# Binder design review: a Crp/Fnr family transcriptional regulator

The target is a Crp/Fnr family transcriptional regulator from Rhodospirillales.

Target sequence: MRSGSHFAQTVSSSPLVNSPCEKCNVAGMSLCHALSCDDLKKLSSISTGIEVGKGVTIINEMDPADFLFNVTGGSIKLYKLLPDGRRQITGFLFPGDFLGIAMNDCYAYSAEALEDCKLCRFPRAKLEELLKEIPDLENRLLNMLSNELVLAQDQMLLLGRKTAIEKVSSFLLSLSKRTKAKTGSGNVISLPMGRSDIGDYLGLTTETVSRTLTNLKKKGIVSIPTNGQLEINDLEELTDLAEGMD

Starting binder: SKLIRLIKKIINLVIEVMSSKGTDKKELKKIYKTLKSIVDELKKEKDSPNVRKIKKAVEKILEFIEKLLKK

Folding the sequences together gives this model.
């Protein structure tokens, strides 16, 4: 879900010339990766491009899971409402990620746009029919789900075992790895979410997140050159902190 | 496929564990039993890198839940 996976193949080697997917900026990072031209046309034919404004809800928890979405621009937060009315952030999605891929009959969480978003929408029933026709597509779905499971398991363990500094460092490291996979460098990362969202995701208060980031900044491990961006100056130390070696 | 359905079920169970924060032991026991049953089903699947990855993740999830139930 929050994977920063990046595939080596690029649009320039694609047989997709003159297809609807030719201009897709995430084709190498998604379910579409390395499909034949004919198979990509089938997948594209069931898709619809949509745009969603900042703060708009894309799916609601417990609604019928009739659609999946590939994020092609912007970022999304995933959350559940707890019995006491608080929101628990269950993840963040970035370009290349799929929304709803692990859903059964109903959505297990809600999704809200953190910024203006572009999405490629797929009807679930039609996608499931294509999976029967295209073995390569089913294999890619299986890989994506397996990776999502590992990420969910890692998050569960993080919430139950890690300290505040380990949690925040792990979060920044995960974003750095995703950015490196996309652009070749993970030194500057985007933080489109607020400190309270980070806290809700990591099981920390907003104040603890802020103090921890300030601590990392004072140690020279990160800098915050602009609002919504963070620079990692010492990746080795950040990694050691994320693993509890420091 | 059956493997896809099992993975989706496991992911949703993990989300429920994270949402409960380990406070509902009756629900955690239900989740534990369900995951144990899924492990048995996974043993019947043909070996593959994905199956091995899934089994390893579920074992870690089961260990985590066991610790929560002992509190």
């Amino acid at each position: 879900m929050r994977s920063g996976s990046h595939f080596a193949q690029t649009v320039s080697s694609s047989p997709l010339v003159n297809s609807p997917c030719e201009k897709c900026n995430v084709a190498g990072m998604s379910l579409c990766h390395a499909l034949s031209c004919d198979d990509l046309k089938k997948l594209s034919s069931i898709s619809t491009g949509i745009e969603v404004g900042k703060g708009v809800t894309i799916i609601n928890e417990m609604d019928p899971a009739d659609f999946l979405f590939n994020v092609t621009g912007g970022s999304i937060k995933l959350y559940k409402l707890l019995p006491d009315g608080r929101r628990q952030i269950t993840g963040f999605l970035f370009p290349g990620d799929f929304l709803g891929i692990a859903m059964n009959d109903c959505y297990a969480y809600s999704a809200e746009a953190l910024e203006d978003c572009k999405l490629c929408r797929f009807p679930r029933a039609k996608l499931e029919e294509l999976l029967k026709e295209i073995p390569d597509l089913e294999n890619r779905l299986l890989n994506m789900l397996s990776n999502e499971l590992v990420l969910a398991q890692d998050q569960m363990l993080l919430l139950g075992r890690k300290t505040a500094i380990e949690k925040v460092s792990s979060f920044l490291l995960s974003l750095s790895k995703r950015t490196k996979a996309k652009t070749g460098s993970g030194n500057v990362i985007s933080l489109p979410m607020g400190r309270s969202d980070i806290g809700d995701y990591l099981g920390l208060t907003t104040e603890t997140v802020s103090r921890t980031l300030t601590n990392l900044k004072k140690k020279g491990i990160v800098s915050i050159p602009t609002n919504g961006q963070l620079e990692i100056n010492d990746l080795e130390e950040l990694t050691d902190l994320a693993e509890g070696m420091d | 496929s059956k493997l896809i359905r099992l993975i989706k079920k496991i992911i949703n169970l993990v989300i429920e564990v994270m949402s409960s924060k380990g406070t509902d032991k009756k629900e955690l026991k239900k989740i534990y039993k369900t995951l144990k049953s899924i492990v048995d089903e996974l043993k019947k699947e043909k070996d593959s890198p994905n199956v091995r990855k899934i089994k390893k993740a579920v074992e870690k999830i089961l260990e985590f839940i066991e610790k929560l139930l002992k509190k």

All structures and binding outcomes here are computed predictions, not laboratory measurements.

## Lys8 to Phe, Asn12 to Phe, Ile15 to Phe, Ser20 to Val

In the starting binder, Lys8 touches target Ala102 and Leu145, near the like charge of Arg124. Asn12 hydrogen-bonds to the Ala102 backbone, Ile15 meets target Tyr109, and Ser20 has no lasting contact.

The variant scores above the start and becomes the parent, the design on which changes are built. Phe8 adds target Ile101, Phe12 trades the hydrogen bond for contact with target Met103, and Phe15 adds target Thr90; Val20 stays free. More buried nonpolar surface and less repulsion probably help, though no single change can be credited.

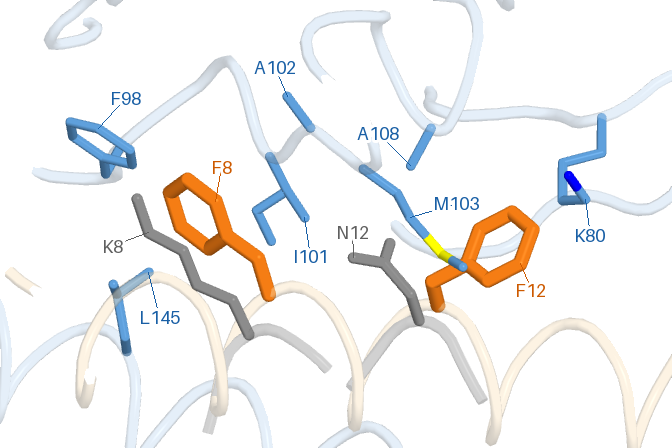
Lys8 to Phe and Asn12 to Phe near target Ile101, Ala102 and Met103, with old side chains gray, new ones orange and target residues blue. The close-ups each come from a single predicted structure, whose polar contacts are dashed; the description keeps to bonds found in a majority of the models.

## Ile10 to Val, Ile11 to Val, Asn50 to Asp, Lys53 to Tyr

Both isoleucines touch target Leu149, and Ile11 also reaches Ile101 and Glu148. Asn50 meets target Leu142, while Lys53 lies along target Ser146 and Val150 and hydrogen-bonds to Asn147.

Predicted binding is greatly reduced. Val11 misses Glu148, and Tyr53 lacks the hydrogen bond. That loss, with thinner packing from the valines, may be responsible.

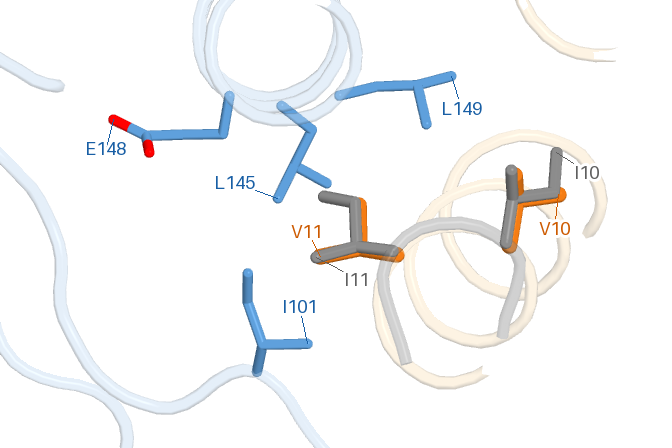
Ile10 to Val and Ile11 to Val beside target Ile101, Glu148 and Leu149.

## Lys46 to Pro, Ala57 to Leu

Lys46 sits in a binder loop without a steady partner, and Ala57 faces target Leu149.

This variant is inferior by the score. Leu57 reaches target Val150, but binder Lys53 loses Val150 and binder Ile54 loses Leu149. The leucine may crowd its neighbors, or the proline may strain the loop.

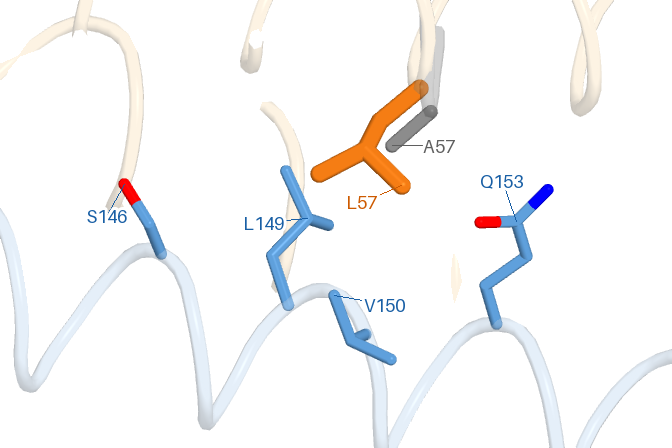
Ala57 to Leu near target Leu149 and Val150.

## Ile54 to Met, Ile61 to Leu

On the binder's third helix, Ile54 rests against target Leu149, and Ile61 against target Gln153 and Met156.

Predicted binding is essentially unchanged, and the parent stays. Met54 only grazes Leu149 and Leu61 keeps just Met156, but binder Ile7 gains target Ser146 and Leu149, which may compensate.

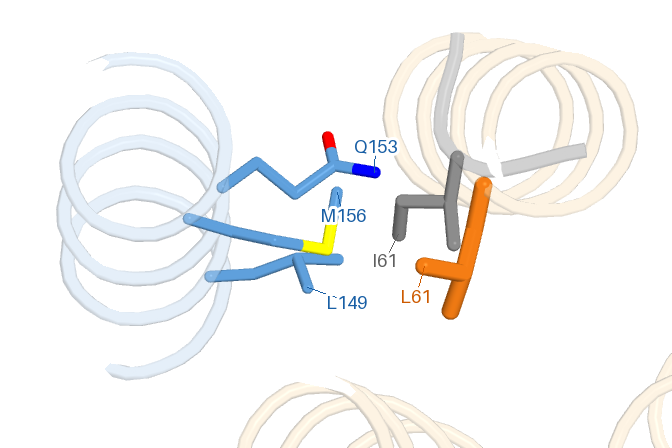
Ile61 to Leu with target Leu149, Gln153 and Met156.

## Leu3 to Met, Phe12 to Val, Phe15 to Lys, Met18 to Phe

Leu3 touches target Leu142, Phe12 target Met103, and Phe15 target Thr90 and Tyr109. Met18 nestles among target Gln155, Met156 and Leu159.

The result is expected to be a much weaker binder. Yet Lys15 forms a salt bridge with target Glu148 and a hydrogen bond to the Thr90 backbone, while Phe18 exchanges Met156 for target Gln88 and Tyr201. Partly burying a charge may cost more than these bonds repay, and a rigid ring may fit less well than methionine.

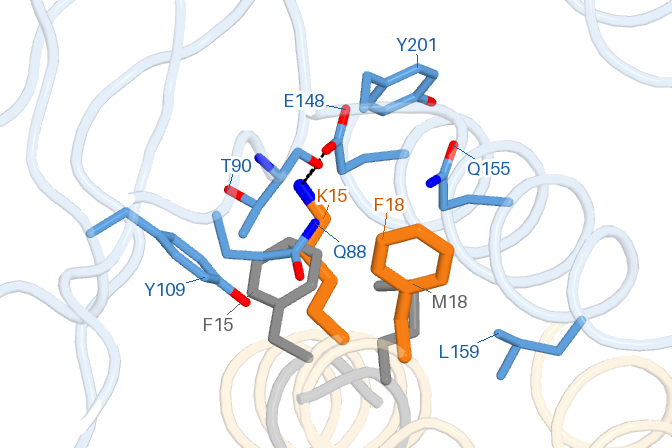
Met18 to Phe and Phe15 to Lys among target Gln88, Thr90, Glu148 and Tyr201.

## Asn50 to Thr, Ala57 to Val, Ile61 to Met, Phe64 to Leu

These binder residues follow a target helix: Asn50 at its Leu142, Ala57 at Leu149, Ile61 at Gln153 and Met156, and Phe64 at Met156 and Leu157.

The variant scores far below the parent. Thr50, Val57 and Met61 all gain contacts, but the binder shifts, its Ile4 leaving target Leu141 and Leu142 and its Phe8 leaving Ile101. Reshaping the third helix plausibly unseats the first.

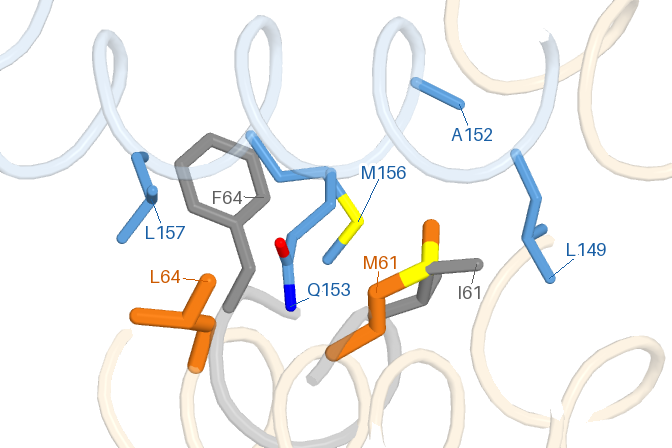
Ile61 to Met and Phe64 to Leu near target Gln153, Met156 and Leu157, with the old binder overlaid on the new pose.

## Leu3 to Phe, Ile4 to Ala, Phe8 to Lys, Ser37 to Glu

Leu3 meets target Leu142, Ile4 spans target Leu141, Leu142 and Leu145, and Phe8 covers target Ile101, Ala102 and Leu145. Ser37 lies outside the interface.

Predicted binding is sharply reduced. Ala4 scarcely reaches the leucines and Lys8 retains only Leu145, suggesting that this hydrophobic patch is left poorly covered.

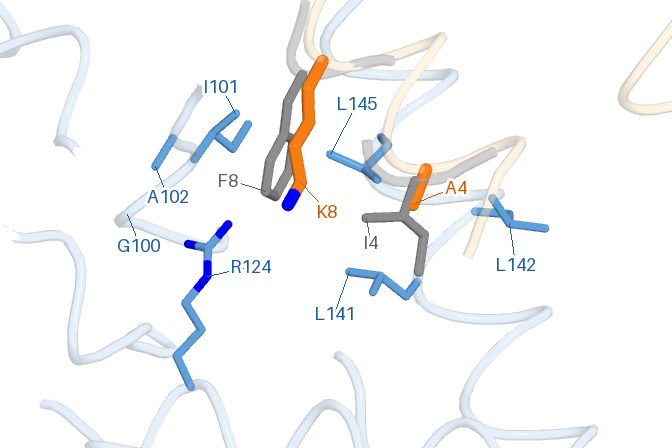
Phe8 to Lys and Ile4 to Ala near target Ile101, Arg124, Leu142 and Leu145.

## Val14 to Thr, Lys21 to Phe, Lys60 to Arg, Phe64 to Asn

Val14 sits against target Ala152 and Met156, and Lys21 near the target's positive Arg86. Lys60 touches target Gln153, and Phe64 target Met156 and Leu157.

By the score, this variant is far inferior. Thr14 and Arg60 keep the old partners, Phe21 gains target Leu159 and Gly160, and Asn64 loses Leu157. Polar groups against nonpolar Met156 are a likely cost.

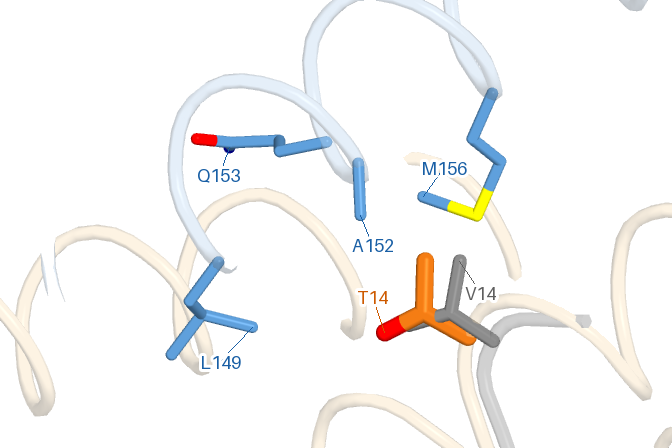
Val14 to Thr facing target Ala152 and Met156.

## Phe12 to Val, Phe64 to Trp

Phe12, on target Met103, becomes smaller, while Phe64, on target Met156 and Leu157, becomes larger.

The variant scores about level with the parent and is not adopted. Val12 still touches Met103, and Trp64 adds target Gly160. Unless the changes offset each other, position 12 does not need a ring.

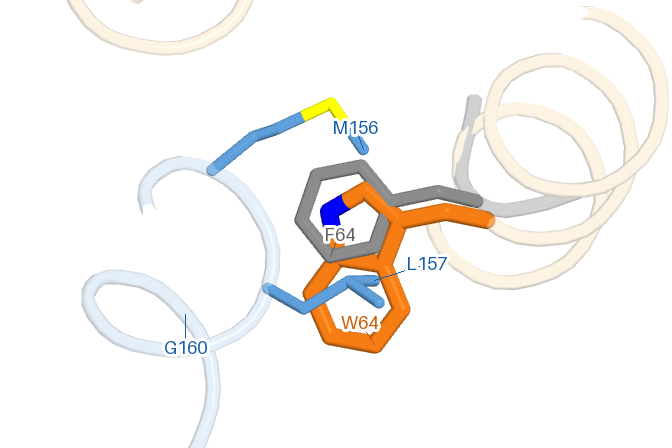
Phe64 to Trp over target Met156, Leu157 and Gly160.

## Ile7 to Gly, Ile61 to Val

Both changes remove bulk: Ile7 contacts target Leu145, and Ile61 target Gln153 and Met156.

A weaker binder is expected. Val61 holds both partners, whereas Gly7 has none. Glycine seems the likelier cause, since it removes packing and tends to destabilize helices.

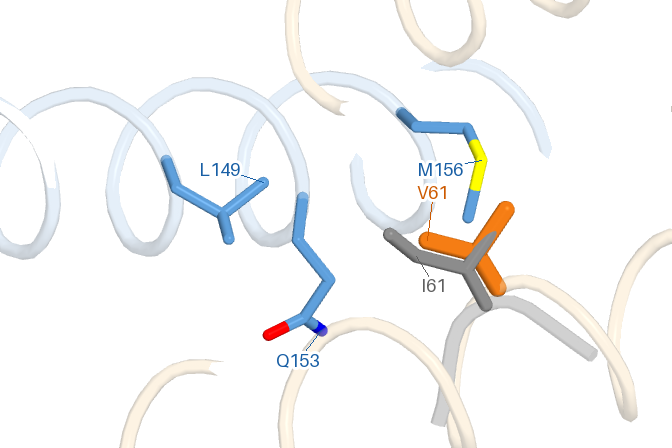
Ile61 to Val beside target Gln153 and Met156.

## Ser1 to Leu, Leu3 to Val

At the binder's tip, Ser1 hydrogen-bonds to target Glu138 and Leu3 touches target Leu142.

Predicted binding is about the same, so the parent stands. Leu1 bonds to Glu138 through its backbone and adds target Glu128 and Lys132, while Val3 keeps Leu142. This end appears tolerant.

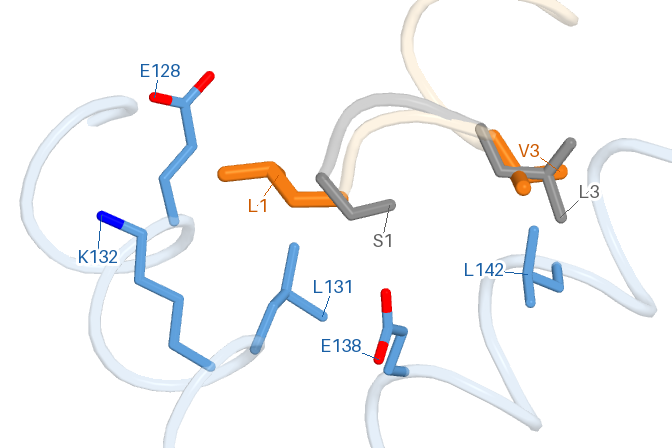
Ser1 to Leu and Leu3 to Val near target Glu128, Lys132, Glu138 and Leu142.

## Ile7 to His, Phe8 to Leu, Val17 to Phe, Met18 to Thr

Ile7 and Phe8 share target Leu145, with Phe8 also on Ile101 and Ala102. Val17 and Met18 share target Met156, with Met18 also on Gln155 and Leu159.

This combination scores far below the parent. His7 gains a hydrogen bond to target Ser146, but binder Lys53 loses its own to Asn147. Leu8 swaps Ala102 for target Met103, and Thr18 keeps only Leu159. The new bond probably cannot repay the lost packing.

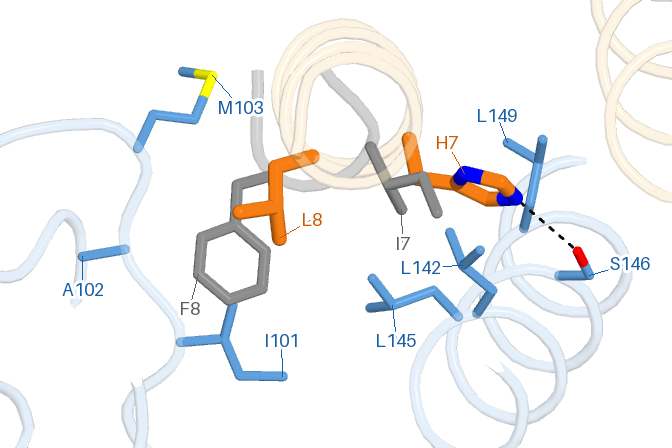
Phe8 to Leu and Ile7 to His near target Ile101, Met103, Leu145 and Ser146.

## Phe15 to Tyr, Glu16 to Val, Lys60 to Gln, Phe64 to Met

Phe15 lies on target Thr90 and Tyr109, and Glu16 brushes target Lys80. Lys60 meets target Gln153, and Phe64 target Met156 and Leu157.

Predicted binding is reduced. Tyr15 and Met64 keep the same partners, Val16 has none, and Gln60 adds a hydrogen bond to Gln153. These contacts do not explain the decline.

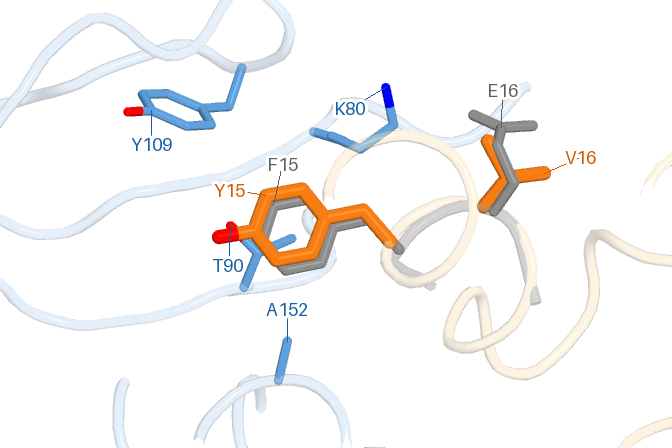
Phe15 to Tyr and Glu16 to Val near target Lys80, Thr90 and Tyr109.

## Phe15 to Asn, Val17 to Tyr, Lys53 to His, Phe64 to Trp

Phe15 covers target Thr90 and Tyr109, Val17 and Phe64 flank target Met156, and Lys53 engages target Ser146, Asn147 and Val150.

The variant is greatly inferior by the score. Asn15 loses Tyr109, and His53 makes no stable contact. Since Trp64 is tolerated alongside Val12, these losses are the likelier causes.

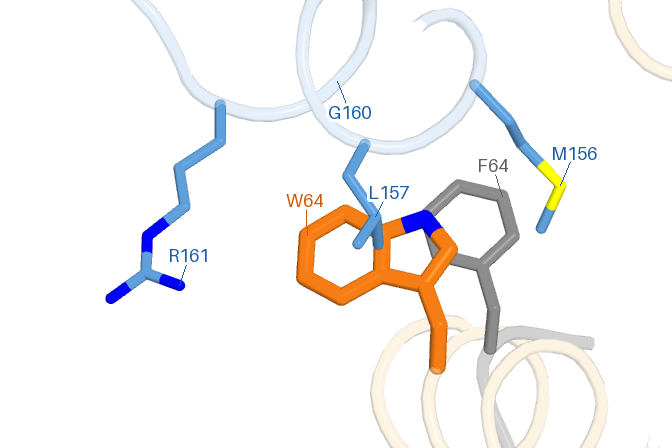
Phe64 to Trp near target Met156, Leu157, Gly160 and Arg161.

## Val14 to Ser, Lys60 to Asn

Val14 fits against target Ala152 and Met156, and Lys60 lies along target Gln153.

The pair is expected to give a far weaker binder. Asn60 keeps Gln153, but Ser14 only skims the surface, and binder Ile61 and Phe64 lose Gln153 and Leu157 respectively. Serine is probably too small and polar for this site.

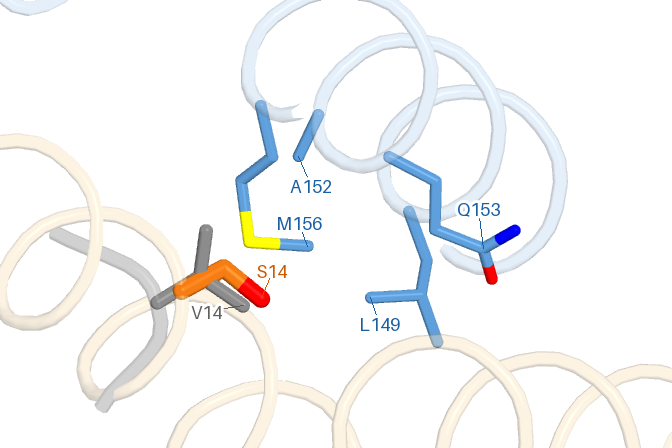
Val14 to Ser facing target Leu149, Ala152 and Met156.

## Ile4 to Ala, Phe8 to Lys, Met18 to Ile, Ile61 to Thr

Ile4 and Phe8 cover the patch around target Leu145. Met18 touches target Gln155, Met156 and Leu159, and Ile61 target Gln153 and Met156.

The variant scores below the parent. Ala4 loses most of its packing and Lys8 approaches target Arg124, while Ile18 keeps its partners and Thr61 hydrogen-bonds to Gln153. Uncovering the patch again seems costly, though the drop is smaller than in the earlier variant with Ala4 and Lys8.

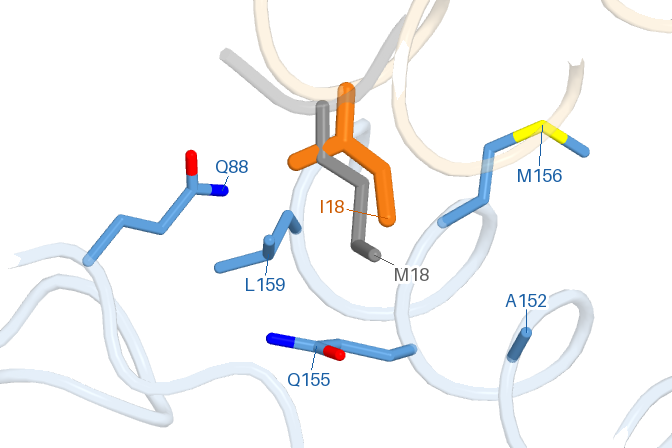
Met18 to Ile among target Gln155, Met156 and Leu159.

## Phe8 to Arg, Val14 to Ile, Glu16 to Ala, Lys60 to His

Phe8 contacts target Ile101, Ala102 and Leu145, and Val14 target Ala152 and Met156. Glu16 grazes target Lys80, and Lys60 meets target Gln153.

Predicted binding is much reduced. Arg8 keeps only Ile101, Ile14 retains both partners, Ala16 has none, and His60 hydrogen-bonds to Gln153. A charge on the hydrophobic patch is again a plausible cause.

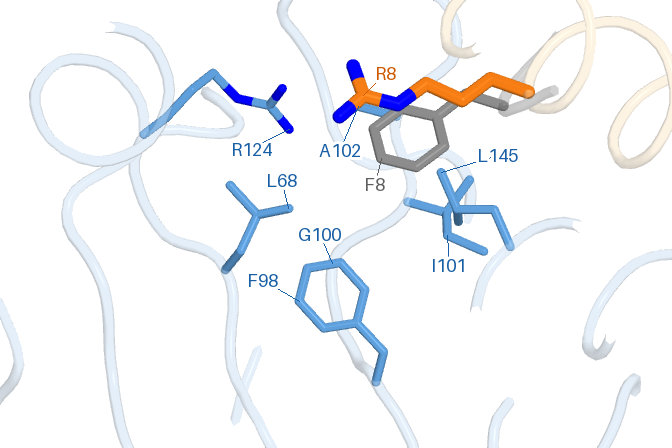
Phe8 to Arg near target Ile101, Arg124 and Leu145.

## Ser19 to Glu, Lys21 to Met

Near the end of the binder's first helix, Ser19 hardly reaches target Leu82, and Lys21, in the following loop, sits near target Arg86.

This variant is superior by the score, and both changes are kept. Glu19 settles against Leu82, and Met21 against target Leu159. Added packing and relief of charge repulsion may both contribute.

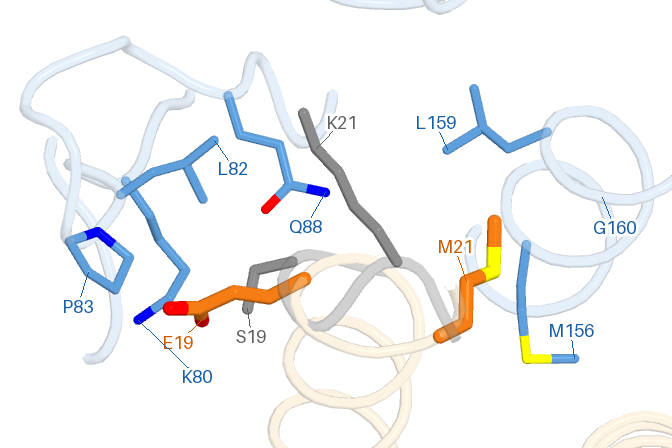
Ser19 to Glu and Lys21 to Met near target Lys80, Leu82 and Leu159.

## The final design and what the predictions favor

The best design combines Lys8 to Phe, Asn12 to Phe, Ile15 to Phe and Ser20 to Val with Ser19 to Glu and Lys21 to Met. It scores above the start, and its interface is modelled with confidence.

Final binder: SKLIRLIFKIIFLVFEVMEVMGTDKKELKKIYKTLKSIVDELKKEKDSPNVRKIKKAVEKILEFIEKLLKK

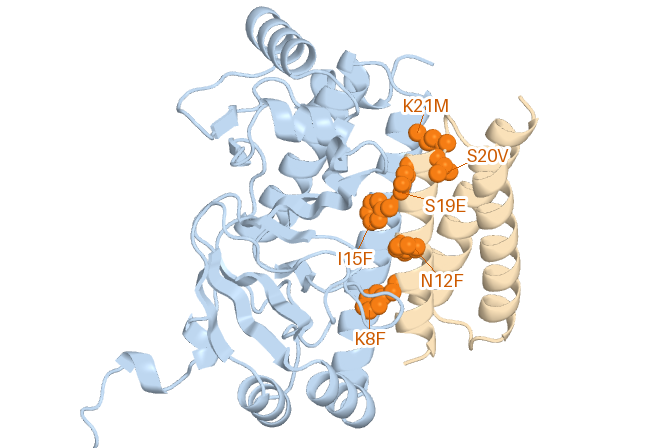
The final complex, with the target pale blue, the binder pale orange and side chains that differ from the start as orange spheres.

The predictions favor a largely hydrophobic face on the binder's first and third helices, though grouped changes make each position's role an inference. Ile4, Ile7 and Phe8 cover the region around target Leu145, and Phe15 suits target Thr90 and Tyr109. Nonpolar side chains at 14, 18, 61 and 64 surround target Met156, with an aromatic ring preferred at 64. Lys53 supplies a hydrogen bond to target Asn147, while Glu19 and Met21 extend the interface to target Leu82 and Leu159. Binder positions 1, 3, 12 and 54 appear to allow some variation.

The predictions disfavor positive charge at binder position 8, small side chains at 4 and 7, polar ones at 14 and 15, and added bulk at 57. New hydrogen bonds or salt bridges do not rescue variants that give up nonpolar packing at the main sites.